The target is an iron-sulfur cluster assembly accessory protein from Pseudomonadota.

Target sequence: MLTLSDAAVSQIRWSAAQSGCEGAALRVAARLGADGSLDYGMGFDDPGDDDLNLEFDGLVVLVAPSSQPLLDGTTLDFVELEPGQSAFIFVPPQHCANDTEKAARGGCGSGGCGNCRSA

Starting minibinder sequence: GFRRAEVYAKVKSRKVETKYGVFLFLIVTEYRFPDEEEIIEVDFDVQMAENKPVEEDAIYRMELTFANEDSLEPLFWLFYEKVSN

Co-folded model of the target and the binder:
């Protein structure tokens, strides 16, 4: 499931107020590029019939069917990149994901958990 | 109401350390609307996909959201594509 941080929700709602569209829904999208990379995007939009509707503190978030699997476990946050400069960031689920890519290691390394696998 | 518009944006890219690790960002430094010659200077950060090369002074076509027709400061990006030259 896609998660929005409190900071992201607050910034999005502020932006909607600046637009005079305080009830606007936010579309969050993801797509695979030809090189297998994920491209993210966001913007105000109207609900479609097949959209997944999520709600975060009164903010409606729309996710098209094609985006749903690509955004599962992803966090949208609003973070300071440098003093006085903040940006939205999409954080994928691999931060503490199973170590399938590193199966030979059997778990988290230094500073990790002893068992990150299901069963 | 908000305005969504395609622009031609001049960008630089930078790796930025965040509390979630290092991510690649496009820094939009200026843009123009396709049917206008006026260049608008901005400082707007767009997350790039991981594993893309670092760019210096590249041109991208992107869709930006603005608060209204008079606003020149972008709020959001939806999609972007590097312009082939």
């Amino acid at each position: 499931m896609l998660t929005l941080s409190d900071a992201a929700v607050s910034q999005i709602r502020w932006s909607a107020a600046q637009s005079g569209c305080e009830g606007a829904a936010l579309r969050v999208a993801a797509r695979l590029g030809a090189d297998g990379s994920l491209d993210y995007g966001m913007g105000f939009d109207d609900p479609g019939d097949d959209d997944l509707n999520l709600e975060f503190d009164g903010l409606v978030v729309l996710v098209a069917p094609s985006s749903q699997p690509l955004l599962d476990g992803t966090t949208l946050d609003f973070v300071e990149l440098e003093p006085g400069q903040s940006a939205f960031i999409f954080v994928p689920p691999q931060h503490c994901a199973n170590d399938t890519e590193k199966a030979a290691r059997g778990g988290c390394g230094s500073g990790g958990c002893g068992n990150c696998r299901s069963a | 109401g908000f305005r969504r518009a395609e622009v031609y944006a001049k960008v630089k890219s930078r790796k930025v350390e965040t509390k979630y690790g290092v991510f690649l960002f496009l820094i939009v430094t200026e843009y123009r609307f396709p049917d206008e010659e006026e260049i608008i200077e901005v400082d707007f950060d767009v997350q790039m996909a991981e594993n893309k090369p670092v760019e210096e002074d590249a041109i991208y076509r992107m869709e930006l959201t603005f608060a209204n027709e008079d606003s020149l400061e972008p709020l959001f990006w939806l999609f972007y594509e590097k312009v082939s030259n």

All structures and binding outcomes here come from a prediction model and have not been measured.

## Candidate 1: L78Y

Binder L78, in strand 5, rests against target G41 and M42. Due to L78Y, the predicted interaction is reinforced. Tyrosine keeps both contacts and also reaches target A29, so the ring probably covers more of the surface left open by the small alanine and glycine. This design becomes the reference, the best so far, on which the next candidate is built and judged.

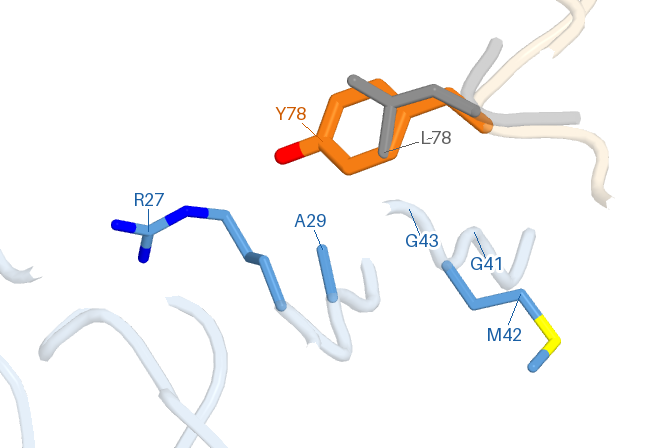
L78Y beside target A29, G41 and M42, with the old side chain gray, the new one orange and target residues blue. Dashes in these pictures mark polar contacts in a single prediction; only those that persist from model to model count as bonds in the text.

## Candidate 2: Y20R/E50F

Binder loop residue Y20 hydrogen-bonds to target D77 and lies against I89 and V91, while binder E50 only grazes target H95. The computed binding call for Y20R/E50F is a loss. The binder shifts, R20 merely brushes target V79 and I89, and F50 finds no steady partner. Binder K19 also loses its salt bridge to target D77. Either mutation could be responsible, and neither is kept.

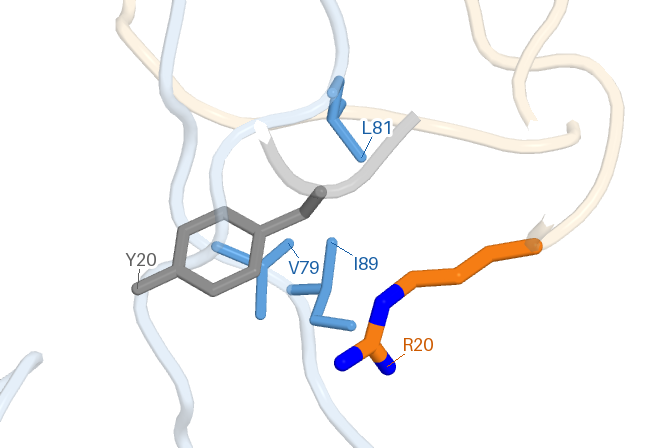
Y20R near target V79, L81 and I89, with the old binder laid onto the new pose.

## Candidate 3: D45Y

The binder's D45, in strand 3, touches target L81 and hydrogen-bonds to Q85. Following D45Y, the binder is expected to hold the target more tightly. Y45 lies against both residues, and an aromatic ring plausibly suits the nonpolar leucine better than a carboxylate does. D45Y joins the reference.

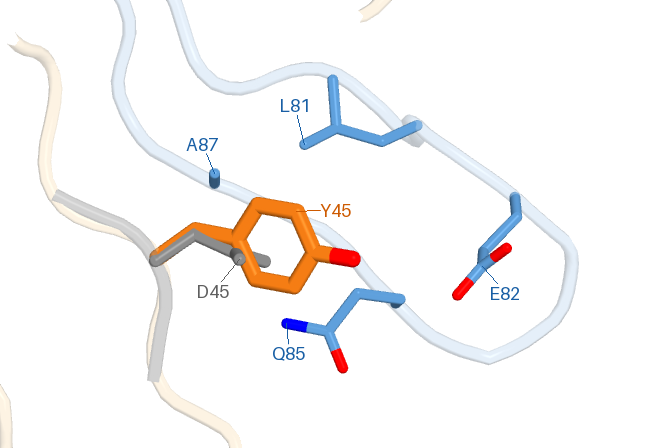
D45Y beside target L81, E82 and Q85.

## Candidate 4: G21P/Y45I

Binder G21, in a loop, skims target H95, and Y45 covers target L81 and Q85. In the model, G21P/Y45I strongly disfavors complex formation and is dropped. I45 keeps both partners and adds target A87, but P21 has no steady contact, and nearby binder T18 and F23 come off target I89. Proline may distort the loop, though its effect cannot be separated from the loss of the ring.

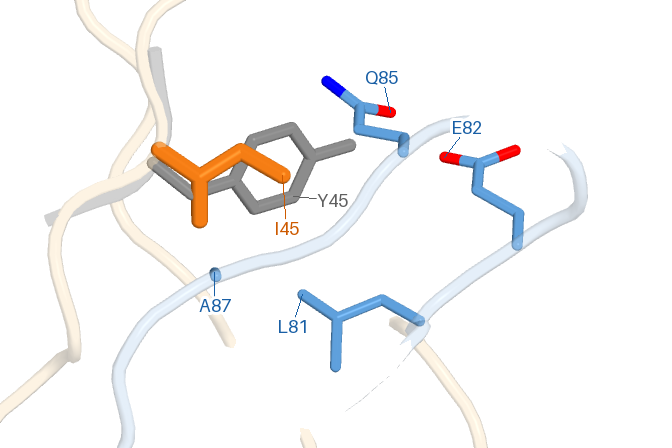
Y45I beside target L81, Q85 and A87.

## Candidate 5: P53K

Binder P53 sits in a loop with no lasting target contact. The binder carrying P53K is predicted to underperform the reference, so proline stays. Lysine finds no partner either, although binder W77 gains packing against target M42. The contacts don't explain the loss.

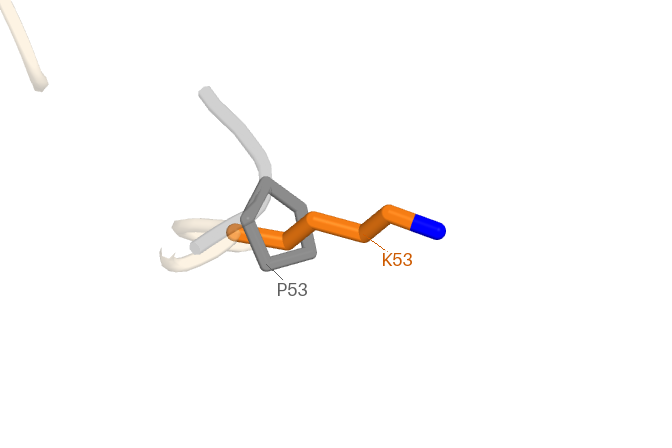
P53K, with no target residue close enough to draw.

## Candidate 6: G1S/F2Y

Let's talk about G1S/F2Y at the binder's N-terminus, where G1 brushes target S19 and C21, and F2 leans on target F44. The pair helps predicted binding. S1 makes a backbone-to-backbone hydrogen bond with S19, and Y2 touches C21 as well as F44. This probably secures the end of the chain, though neither mutation can take the credit alone. Both enter the reference.

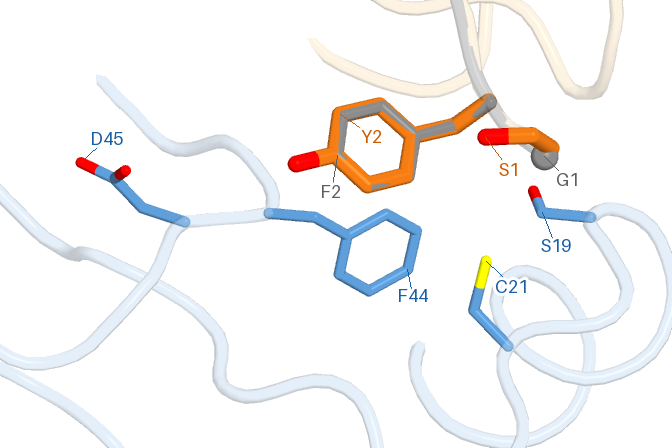
G1S/F2Y beside target S19, C21 and F44.

## Candidate 7: F23M/T65I

Binder F23, in strand 2, nestles against target I89, V91 and H95, while T65, in strand 4, hardly reaches target G43 and F44. Due to F23M/T65I, the modelled interaction is badly undermined. I65 settles on G43, but M23 retains only I89, and the salt bridge from binder R4 to target D45 disappears. Losing the broad ring is a likely contributor. The pair is discarded.

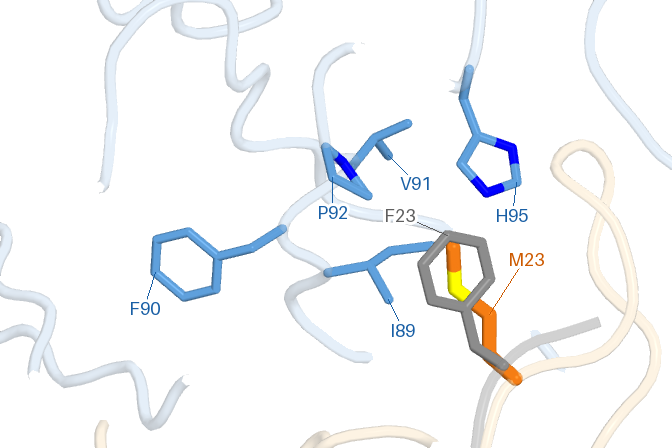
F23M near target I89, V91 and H95.

## Candidate 8: L24R/Y78W

Binder L24, in strand 2, has no steady partner, while Y78 now spans target R27, A29, G41 and M42. The predicted call for L24R/Y78W is a loss, leaving the reference unchanged. R24 stays off the target, and W78 trades A29 for G43. Binder R4 loses its bonds to target F44 and D45, and binder Y80 its backbone bond to target R31. Tryptophan may be too bulky here, but L24R could also contribute.

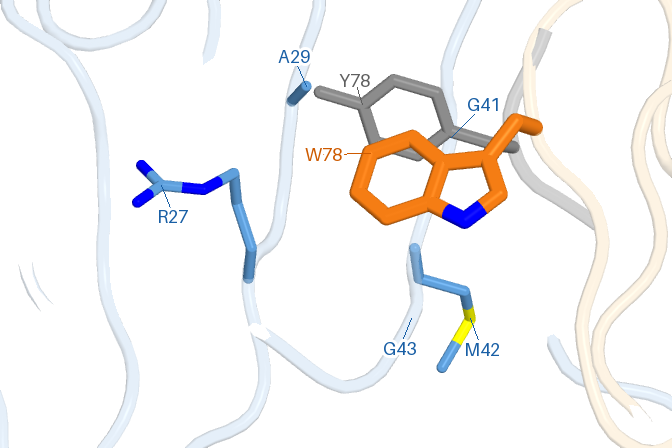
Y78W among target R27, A29, G41, M42 and G43.

## Candidate 9: F23M

Here the binder ring covering target I89, V91 and H95 is replaced with no accompanying mutation. Following F23M, the binder is expected to bind less tightly, so F23 stays. Methionine again holds only I89, and binder V22 loses its backbone hydrogen bond to H95. A flexible chain apparently covers this patch less well than a flat ring. The larger drop in candidate 7 suggests that T65I adds harm there.

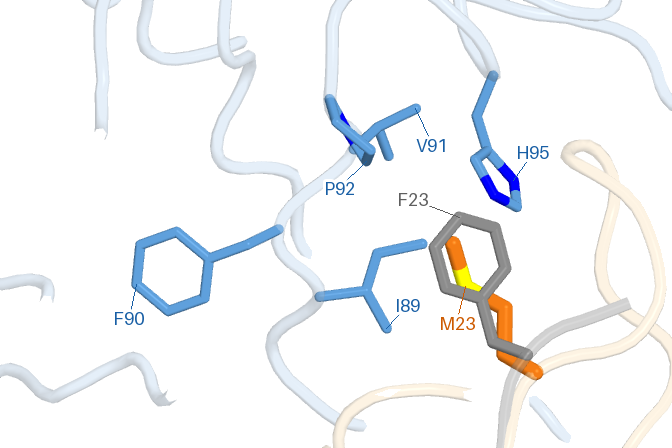
F23M beside target I89, V91 and H95.

## Candidate 10: P53K

Binder P53, still without a steady target contact, is now mutated with G1S/F2Y in place. By the prediction, P53K again disfavors complex formation and is dropped. K53 gains no partner, while binder F25 and A49 slip off target I89 and S37, respectively. Proline may help indirectly by holding the loop's shape.

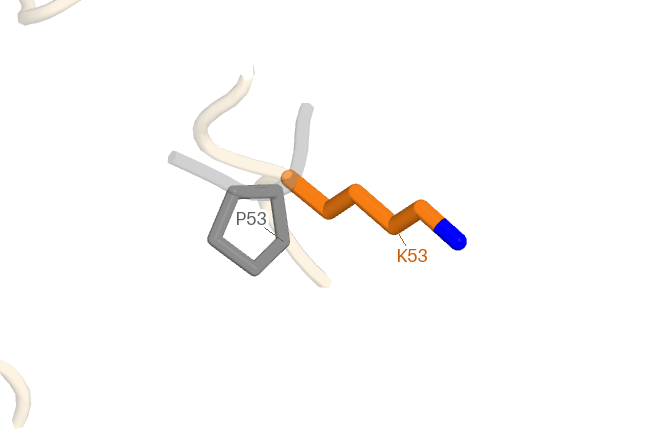
P53K, with no target residue within drawing range.

## Candidate 11: Y80F

Binder Y80, in strand 5, hydrogen-bonds to target R31 through its backbone. The binder carrying Y80F roughly matches the reference in predicted binding. F80 makes the same bond, which presumably explains why the hydroxyl is dispensable. The reference retains Y80.

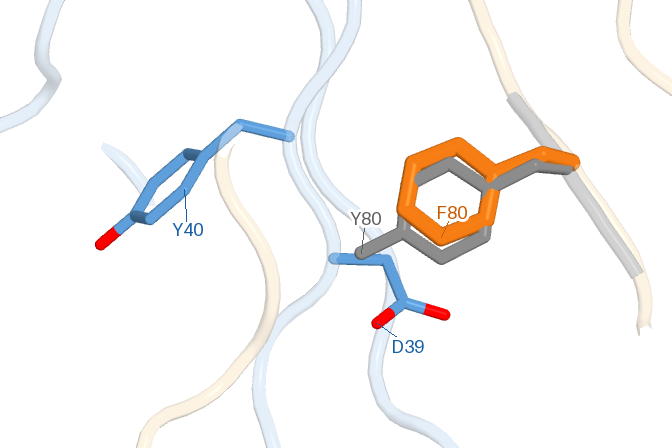
Y80F near target D39 and Y40.

## Candidate 12: V22T

Consider V22T in binder strand 2, where the valine backbone hydrogen-bonds to target H95. It makes little difference to predicted binding and is not adopted. T22 has no steady contact, and binder A49 leaves target S37, so neither lost interaction seems essential.

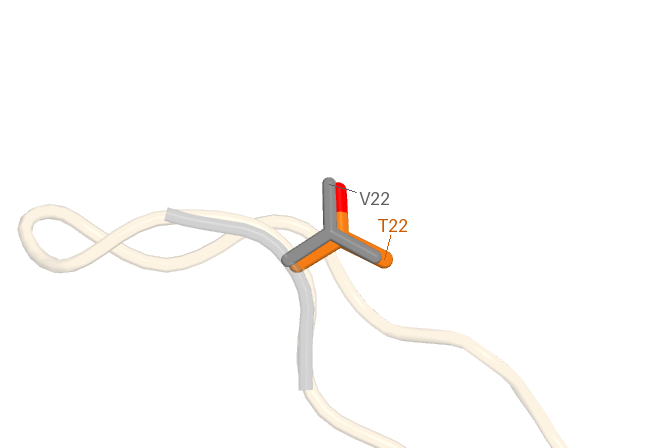
V22T, with no target residue near enough to appear.

## Candidate 13: A58G/Y78W

Binder A58, in strand 4, makes no lasting target contact, whereas Y78 covers target R27, A29, G41 and M42. Due to A58G/Y78W, the computed interaction is severely weakened, and both are rejected. W78 keeps those partners and adds G43, yet binder R4, F25 and A67 lose their respective interactions with target D45, I89 and S19 (a salt bridge, packing and a backbone bond). Glycine may loosen the strand, or the larger ring may disturb the overall fit.

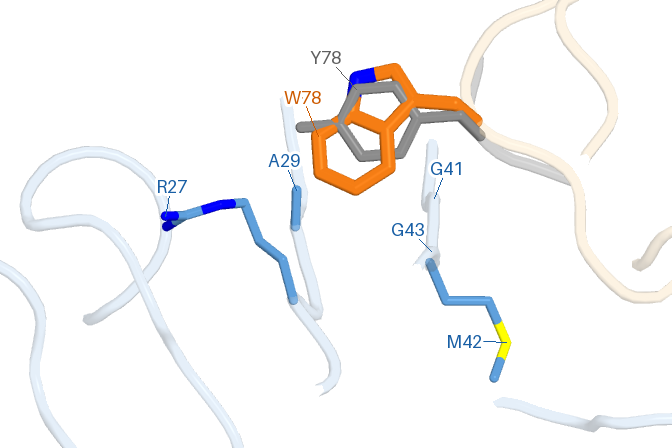
Y78W beside target R27, A29, G41, M42 and G43.

## Candidate 14: Y20R

Binder Y20, which hydrogen-bonds to target D77 and touches I89 and V91, now changes alone. The computed call for Y20R is essentially no change, so Y20 remains. Arginine still reaches I89 and V91 and forms a salt bridge with D77, while binder K19 loses its own, apparently an even trade. This casts suspicion on E50F in candidate 2, although the reference has changed since then.

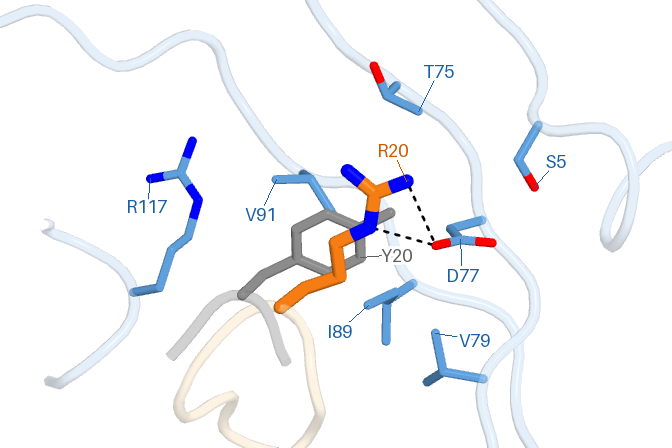
Y20R beside target D77, V79, I89 and V91.

## Candidate 15: K52N

Binder loop residue K52 lies against target S37 and forms a salt bridge with D39. Following K52N, the binder is predicted to bind far less tightly. Asparagine scarcely reaches D39, and being shorter and neutral it cannot replace the ion pair. That is the likely cause, and K52 stays.

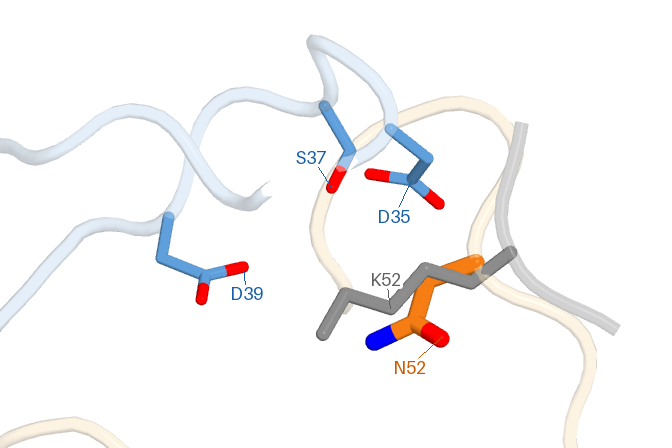
K52N near target D35, S37 and D39.

## Candidate 16: D43M/A49L

In the binder's loops, D43 grazes target Q85 and A49 rests on target S37. The model suggests that D43M/A49L disfavors complex formation, so neither is kept. M43 still only grazes Q85, and L49 moves onto target L38 and Y40, while binder F23 loses target V91 and H95. The larger leucine may nudge the binder out of place, but it is not tested alone.

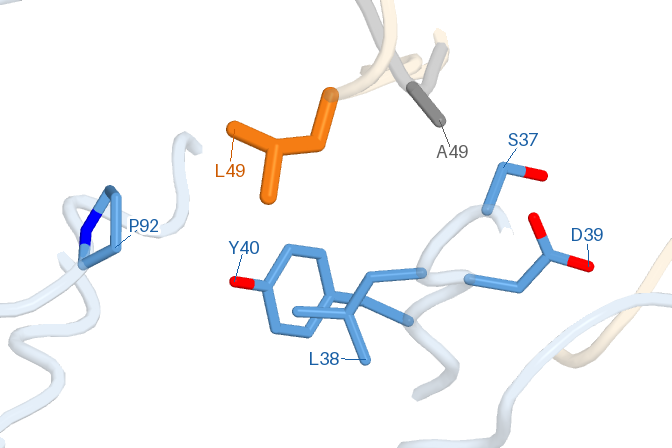
A49L beside target S37, L38 and Y40.

## Candidate 17: F23D/E81F

Binder F23 covers target I89, V91 and H95, and binder E81, in strand 5, forms a salt bridge with target R31. The binder carrying F23D/E81F falls far short of the reference in predicted binding and is discarded. Neither new residue holds a contact, although binder L24 now meets target L81 and I89. Both swaps look mismatched: one puts a charge by a largely nonpolar patch, and the other removes an arginine's acidic partner.

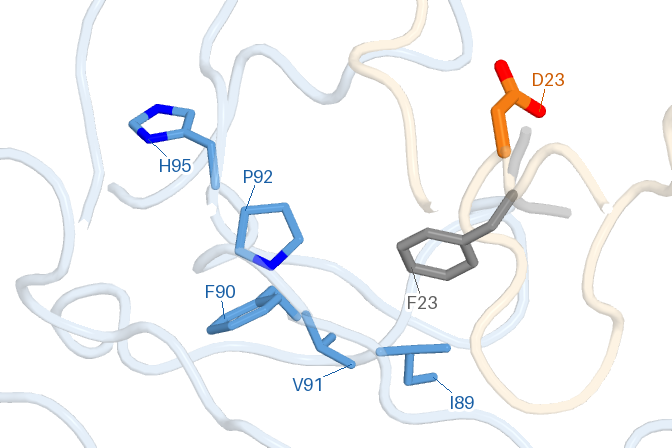
F23D near target I89, V91 and H95.

## Candidate 18: Q47Y

Let's turn to Q47Y in binder strand 3, where glutamine touches target Y40, I89 and F90 and hydrogen-bonds to the F90 backbone. It hurts predicted binding, so Q47 stays. Tyrosine preserves these contacts, but binder S1 and V22 lose backbone bonds to target S19 and H95, and binder T18 leaves target I89. Making room for the ring may cost fit elsewhere.

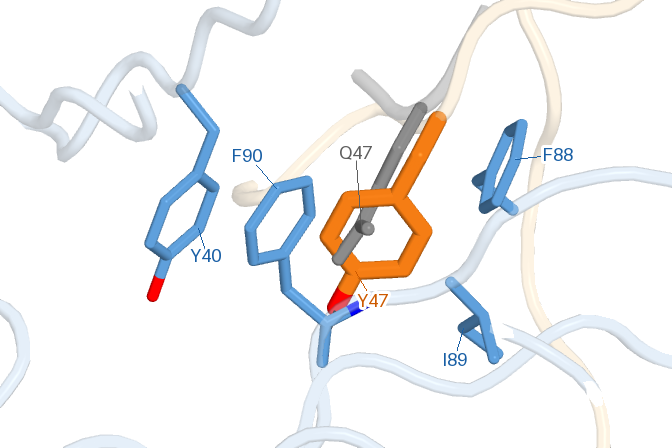
Q47Y beside target Y40, I89 and F90.

## Candidate 19: Y78L

Binder Y78, lying across target R27, A29, G41 and M42, reverts to leucine. Due to Y78L, the predicted interaction is greatly undermined, and Y78 is retained. Leucine reaches only G41 and M42, and neighboring binder F79 loses G41. As in candidate 1, tyrosine's wider coverage seems to matter.

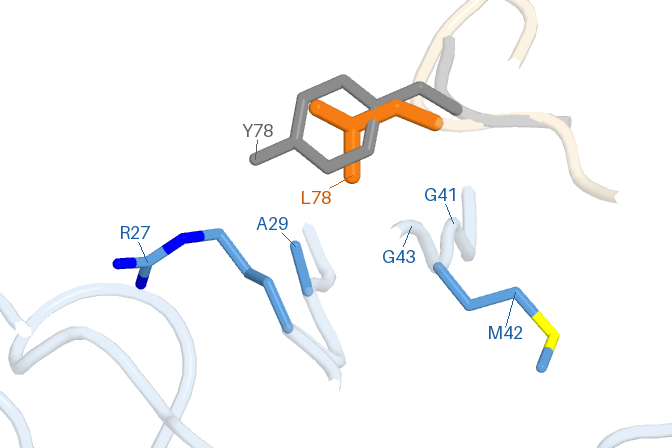
Y78L among target R27, A29, G41 and M42.

## What the target wants from a binder

The best design overall is candidate 6, which carries G1S/F2Y/D45Y/L78Y and is predicted to bind far better than the starting design.

Final sequence: SYRRAEVYAKVKSRKVETKYGVFLFLIVTEYRFPDEEEIIEVDFYVQMAENKPVEEDAIYRMELTFANEDSLEPLFWYFYEKVSN

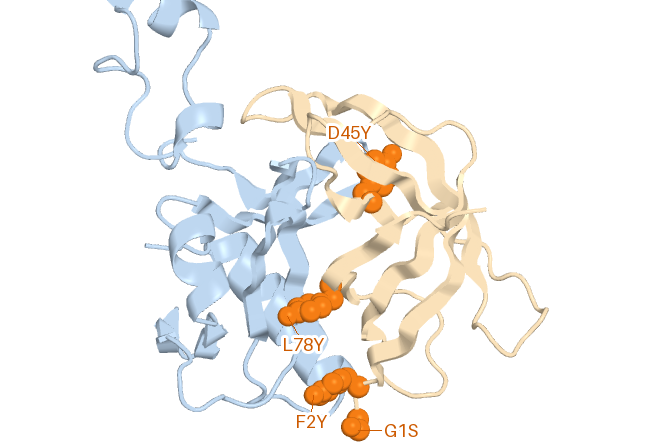
The final complex, with the target pale blue, the binder pale orange and side chains that differ from the start as orange spheres.

The predictions favor an aromatic binder strand, F76 through F79, along the target's Y40 to F44 stretch, with W77 pairing its backbone with target M42. Tyrosine is the best residue tried at binder 78, over target A29 and G41, and at binder 45, against target L81. The target's I89/V91 patch prefers phenylalanine at binder 23.

Around this core, the models favor lysine at binder 52 opposite target D39, glutamine at 47 against target F90, and the S1/Y2 pair at the terminus. Binder R4 and E81 supply further salt bridges, though neither is tested alone. Y20R, V22T and Y80F are tolerated without gain.

The predictions argue against giving up the rings at binder 23 and 78, removing the charge at 52, or putting lysine at 53. Tryptophan at 78 and leucine at 49 are suspect, though seen only in paired mutations. Extra bulk deserves caution, because local gains here often come with lost contacts elsewhere.